Researcher: The target is a Phage-Barnase-EndoU-ColicinE5/D-RelE like nuclease 4 domain-containing protein from Carnobacteriaceae, possibly just one domain of it: MYENYFDNYHGRKVTIETSYKPLLRFDIIFNETDLPHLLGLHKLDKDSASKQLDKIKSGELTYQVIKKRDGFHQIKDRIKHIDFINRVFLTREVRQCICVSKEDSKNSMRLDIVFMEDSIQRVLNLGLRKVSNQRNVYTPVTFFVSKSKGTAYPYSKRAKIKSLEWDEKVLLMEKAKIQNKNS

The starting binder is this antibody Fv: VH: QVQLVQSGAEVKKPGASVKVSCKASGYNINDYSINWVRQAPGQGLEWMGWIHAKFGSTNYAQKVQGRVTMTADTSTSTAYMDLRSLRSDDTAVYYCARRVQLKPGTPGYGLGVWGQGTTVTVSS VL: DIVMTQTPLSLSVTPGQPASISCKSSQSLLYDDGYAFLYWYLQKPGQPPQLLIYEVSNRLSGVPDRFSGSGSGTDFTLKISRVEAEDVGIYYCMQEYSSRFTFGQGTKVEIK

Backbone model:
């Protein structure tokens, strides 16, 4: 979980091109401290994201520890489905993103962009927010699982993803070898 | 070259189950979902769902939800579709399929790589 | 789920003559950027389906230019300018929405 995020995302940038003129091209930056928020760890305790991350790095906070905590039921579904992030950015299986309107954002805590996947039972949602003082730069801020009903984001625009390319700088090209070294 | 090779024909009785396999070669099965599509005799194509081998994630069509389980074994690069409580109208050719990628850095398109199909016959 | 309706369901064509197949969706497939995830397949006798056209009008490499796709919104058309014997089979449209797919019921094309 953490090692996959660190190896593939931390300190990297992806550039997405769409066919939607207001959002033709945008960047997503990935910060190490995003992961505790995406997992919902603030619902388990009051520690800061940085402190929770330190516990993850040290091995103090593992899935087995999280699973036993009071409040695990509140984040169980997002931990179960967190690999959706990889299907968006690594395998590129999500073909669209949603440009969230002001009308719809009232239910989504001011999200600007959403990657979404429907199924019969659930909807997976990865929410992004614009980075202040940067043009067309976004960062992940939330991941949540909602019920499959009605029209989600009825006033927002759907943009087709034409390309999704990683910045070629600073990349651990052989993440499996790094993980094998740690095991 | 990307290939999907499926298991052989099956004959089943109503109420039984069937498990069809789809072996992927020429790419890493962890990189793409495997979709399942069926075609009853003289009928059109019907999407059944997909499985992502790396994560175990699935998405099923409404008509088969509750009766189907899709799985994968990454060590053998093989996806499976298990359909339970078989009825005569489950008689079909079952295909596995994967998206085609036309350019590096782009999402895959449609369903462009297909297995050869597996005939499943459900009869008394 | 989005329903895809093809017309005609069957078509007999004299070799060298044009053919036209219509596909209608139960709701608009048009995104705000003018694109649609609409595909055309040919299933030749005894074979798996093969992708011909992606995103309404784009031919896959190796598909002859006598095949053309068009349309927008809910109405889409596949045209074959000069039908050849190798074009015999069943043609399907398919749509994609939020990682889910729906096929039309198919159009059988035969040579007279």

How does it sit?

Modeller: These structures and outcomes are all computed, and none has been tested experimentally. Numbering runs sequentially along each chain; H: and L: mark the binder's heavy and light chains, and target residues have no prefix.

CDR-H3 and several light-chain residues surround R95, in a target loop. CDR-H2 lies against the helix bearing D83 and R87, CDR-L1 spans Y20 and the K157 to K160 strand, and CDR-L3 meets E117 and D118. Each trial makes a substitution in the template, the best design so far.

Researcher: Does E to A at position L:96 make binding tighter?

Modeller: No, predicted binding is far weaker. This CDR-L3 glutamate forms a salt bridge with R95, and with alanine the complex cannot be modelled reliably. I infer that the arginine needs this countercharge. The glutamate stays.

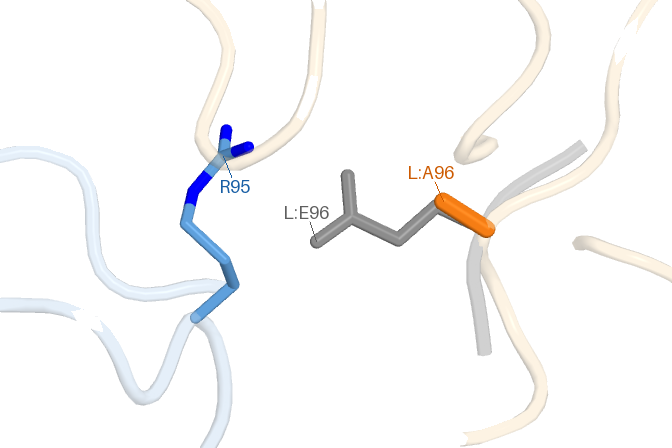
E to A at L:96 beside R95, with the variant laid onto the template's pose, the old side chain gray, the new one orange and target residues blue. Throughout, dashed lines are the polar contacts of just the one model drawn; the text counts only contacts that most of the models share.

Researcher: Before I order G to N at position H:105, does it hurt binding?

Modeller: No, it is predicted to help. Glycine in CDR-H3 offers only a backbone hydrogen bond with L164. Asparagine keeps that, hydrogen-bonds to R92 and rests against R92 and E165. A neutral polar group plausibly suits a spot between opposite charges. This variant becomes the template.

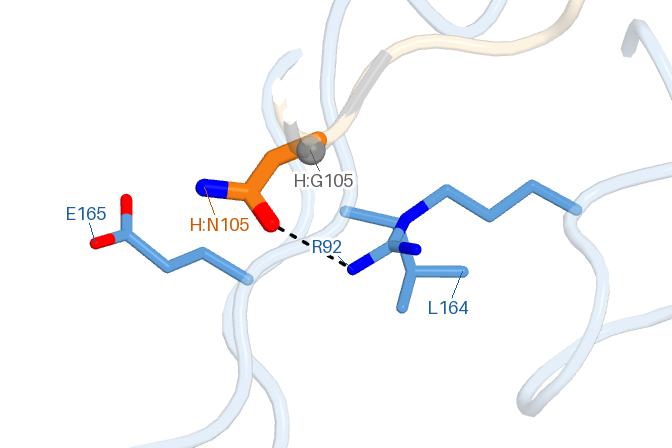
G to N at H:105, with R92, L164 and E165.

Researcher: F to L at position H:55: gain, loss or wash?

Modeller: A predicted loss. The CDR-H2 ring lies across D83, N86, R87 and T91, whereas leucine reaches only D83. H:N105 also loses its packing against R92. A broad, flat side chain seems to cover this helical surface better, so phenylalanine stays.

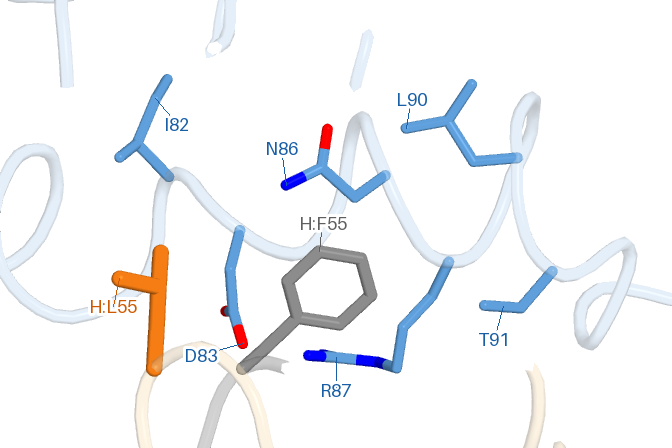
F to L at H:55, with D83, N86, R87 and T91.

Researcher: Does Y to H at position L:35 compromise binding?

Modeller: No, it is predicted to match the template. The CDR-L1 tyrosine hydrogen-bonds to Q96 and leans on K160, while histidine only grazes S19 and K160. New hydrogen bonds from L:S98 to D118 and L:S99 to E117 may compensate, or the tyrosine may contribute little. The template is unchanged.

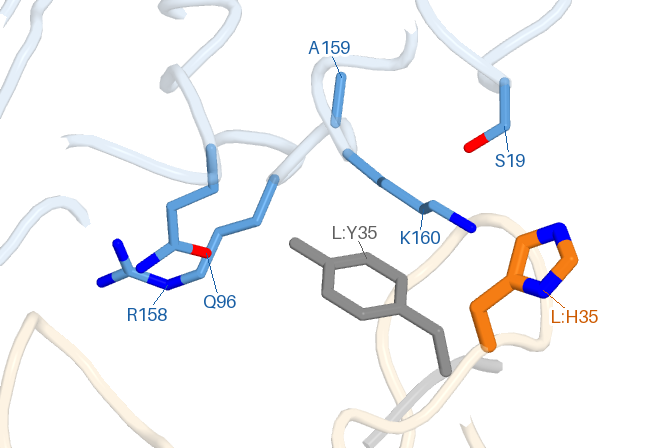
Y to H at L:35, with S19, Q96 and K160.

Researcher: Does the binder do better with Y to R at position L:31?

Modeller: No, far worse in the prediction. The CDR-L1 tyrosine sits against Q96 and R158, and the arginine variant finds no dependable placement. Trading a ring for a positive charge near R158 and K160 probably costs packing and adds repulsion. Arginine is dropped.

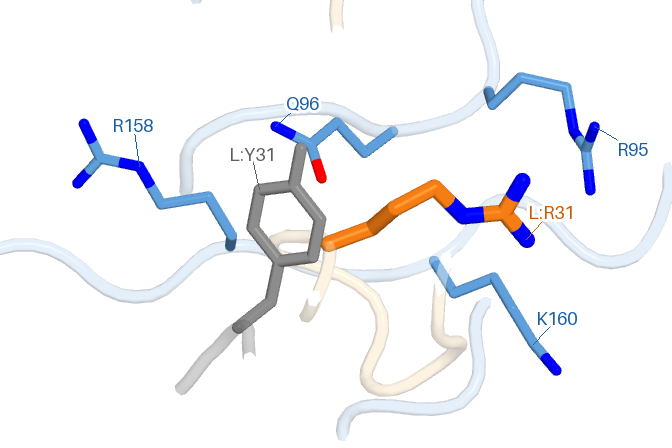
Y to R at L:31, laid onto the template's pose, with R95, Q96, R158 and K160.

Researcher: True or false: S to K at position H:57 would outperform the template.

Modeller: False, it is expected to underperform. The CDR-H2 serine hydrogen-bonds to D83. Lysine makes a salt bridge there and a hydrogen bond to the K80 backbone, so the contacts alone don't explain the loss. Confining a long, charged chain near R87 may cost more than those bonds return. Serine stays.

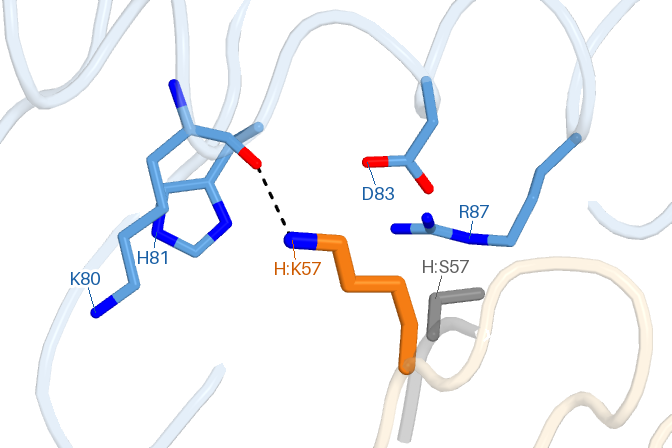
S to K at H:57, with K80, H81, D83 and R87.

Researcher: Does G to E at position H:108 tighten binding?

Modeller: No, it is predicted to weaken it greatly. This CDR-H3 glycine hydrogen-bonds to R95 through its backbone, and glutamate leaves no trustworthy model of the complex. An acid near an arginine sounds attractive, but the loop may need glycine's small size or flexibility, and the target's E93 is also close. Glycine stays.

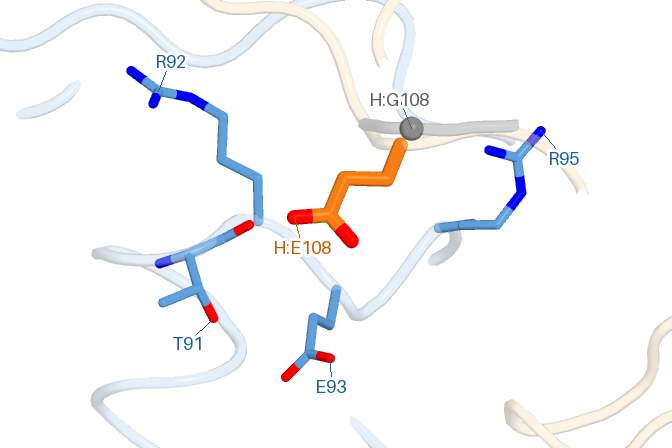
G to E at H:108, with T91, R92, E93 and R95.

Researcher: Would ordering S to Y at position L:98 set binding back?

Modeller: No, the prediction improves. The CDR-L3 serine touches E117 and D118 and hydrogen-bonds to the D118 backbone. Tyrosine holds D118 backbone to backbone and spreads over Q96, R158 and the target's hydrophobic I98 and M116, probably covering surface that serine cannot reach.

Elsewhere, L:Y39 loses its hydrogen bond to R95, but CDR-L1 gains bonds to Q96 and R158, and L:D32 forms a salt bridge with K157. The template now carries H:N105 and L:Y98.

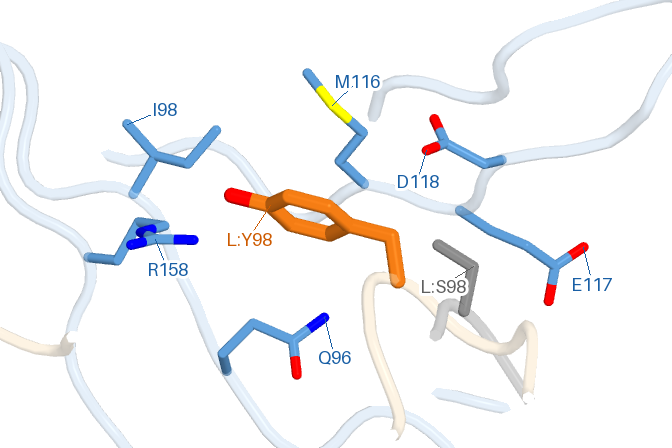
S to Y at L:98, with Q96, I98, M116, D118 and R158.

Researcher: Quick check on D to N at position L:33: gain, loss or wash?

Modeller: A large predicted loss. The CDR-L1 aspartate contacts S19 and Y20 and hydrogen-bonds to the Y20 backbone; with asparagine, the binding arrangement becomes uncertain. Those contacts hardly explain it, since the side chains are so similar in shape. The negative charge may matter near the basic K157 to K160 strand. Aspartate stays.

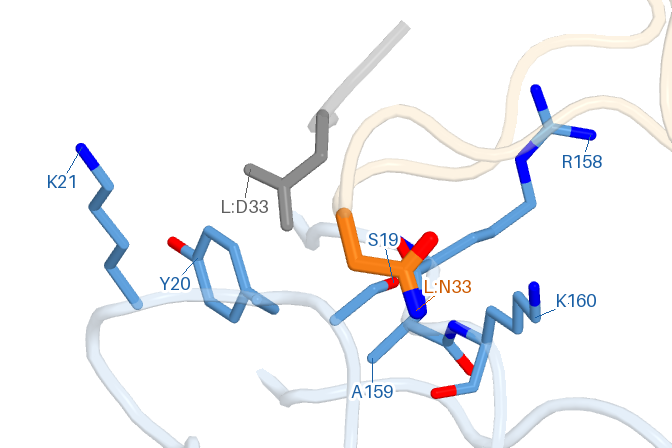
D to N at L:33, laid onto the template's pose, with S19, Y20, K21 and K160.

Researcher: Does S to R at position H:57 compromise binding?

Modeller: Yes, severely, according to the prediction. In this template, serine hydrogen-bonds to R87. Arginine bonds to H81 and the K80 backbone and forms a salt bridge with D83, but brings its charge close to R87. Some light-chain contacts shift too. Taken with lysine, this suggests that long, positive side chains fit badly here, even when they pair with D83. Serine remains.

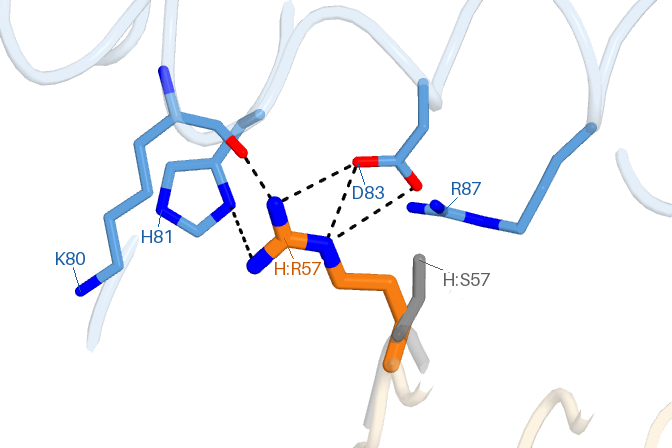
S to R at H:57, with K80, H81, D83 and R87.

Researcher: Is binding better with D to W at position L:32?

Modeller: No, it is modelled as much worse. This CDR-L1 aspartate touches Y20, pairs with K157 and hydrogen-bonds to the R158 backbone. Tryptophan keeps only the Y20 contact, and neighbouring L:D33 loses its bond to the Y20 backbone. Bulk apparently cannot replace these polar interactions, so aspartate stays.

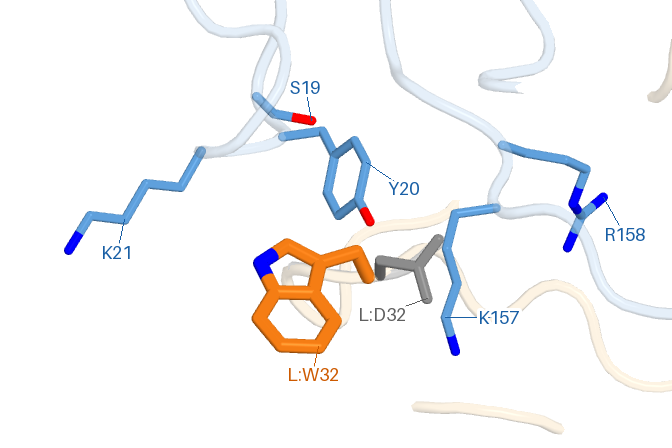
D to W at L:32, with Y20, K157 and R158.

Researcher: True or false: Y to F at position L:31 would beat the template.

Modeller: True, it is predicted to outperform it. Removing the hydroxyl gives up the hydrogen bond that tyrosine now makes to Q96, yet the ring still lies against Q96, R158 and K160 and also reaches A159. L:D32 and L:D33 lose bonds to the target backbone, while new hydrogen bonds join L:L29 to R158, L:D33 to S19 and L:Y39 to R95.

Given the arginine result, I infer that this site wants an uncharged ring, which may settle better without the hydroxyl. L:F31 joins the template.

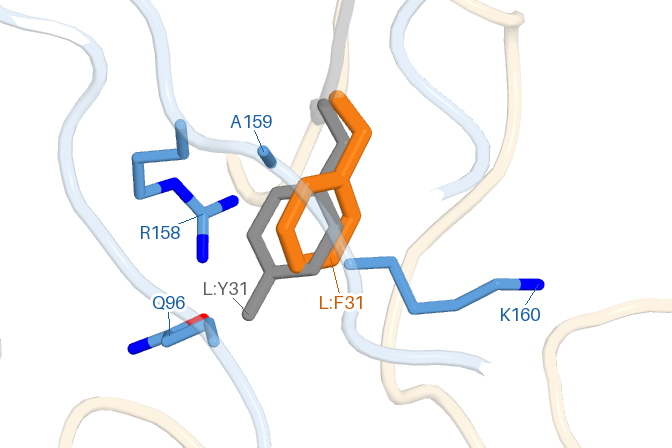
Y to F at L:31, with Q96, R158, A159 and K160.

Researcher: Does D to E at position H:31 give tighter binding?

Modeller: No, predicted binding is essentially unchanged. Either acid at this CDR-H1 position only brushes T91 and E93, so the extra length seems to find nothing useful. The template keeps aspartate.

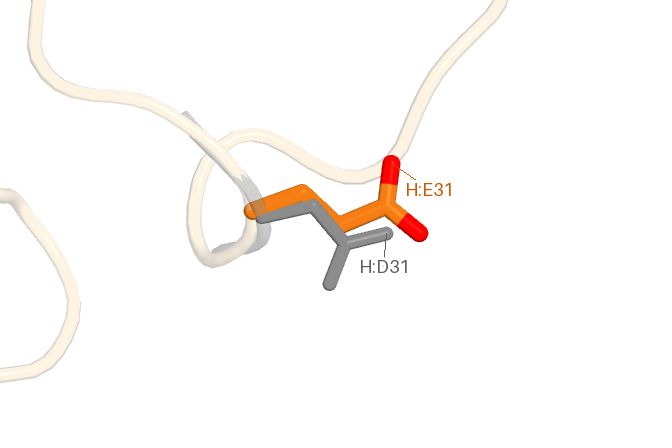
D to E at H:31, with no target residue close enough to be drawn.

Researcher: If I order N to S at position H:105, does binding suffer?

Modeller: No, it is expected to be neutral. Serine keeps the backbone bond with L164. It gives up asparagine's side-chain contacts with R92 but hydrogen-bonds to E165, while its own backbone and that of H:P104 bond to R92. Either small polar residue seems able to link these neighbours. Asparagine stays.

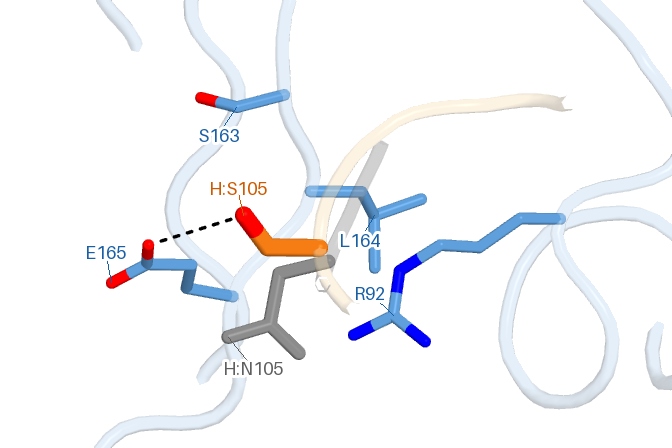
N to S at H:105, with R92, S163, L164 and E165.

Researcher: Which design is best overall?

Modeller: The one combining G to N at H:105, S to Y at L:98 and Y to F at L:31. It is predicted to bind far better than the start, with a confidently modelled interface.

Its sequence is: VH: QVQLVQSGAEVKKPGASVKVSCKASGYNINDYSINWVRQAPGQGLEWMGWIHAKFGSTNYAQKVQGRVTMTADTSTSTAYMDLRSLRSDDTAVYYCARRVQLKPNTPGYGLGVWGQGTTVTVSS VL: DIVMTQTPLSLSVTPGQPASISCKSSQSLLFDDGYAFLYWYLQKPGQPPQLLIYEVSNRLSGVPDRFSGSGSGTDFTLKISRVEAEDVGIYYCMQEYYSRFTFGQGTKVEIK

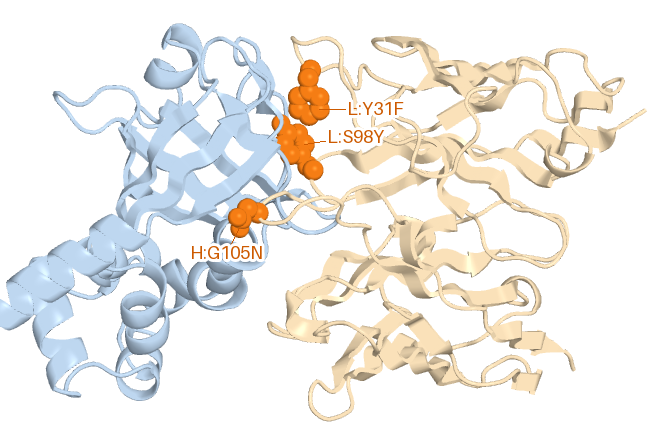
The whole final complex, with the target pale blue, the binder pale orange and the side chains that differ from the start as orange spheres.

Researcher: What does this target want from a binder?

Modeller: The predictions favor surrounding R95, with glutamate at L:96 as a countercharge and glycine at H:108 offering its backbone. They favor aspartates at L:32 and L:33, near Y20 and the basic strand, and aromatic rings over broad surfaces: phenylalanine at H:55 on the helix, phenylalanine at L:31 along R158 to K160, and tyrosine at L:98 over I98 and M116. Small polar residues suit H:57, as serine, and H:105, as asparagine or serine. L:35 and H:31 tolerate the conservative substitutions tried.

They argue against removing those light-chain acids, shrinking H:55, putting glutamate at H:108, or placing long, positive side chains at L:31 or H:57. On this arginine- and lysine-rich surface, a new salt bridge alone is no assurance of better predicted binding.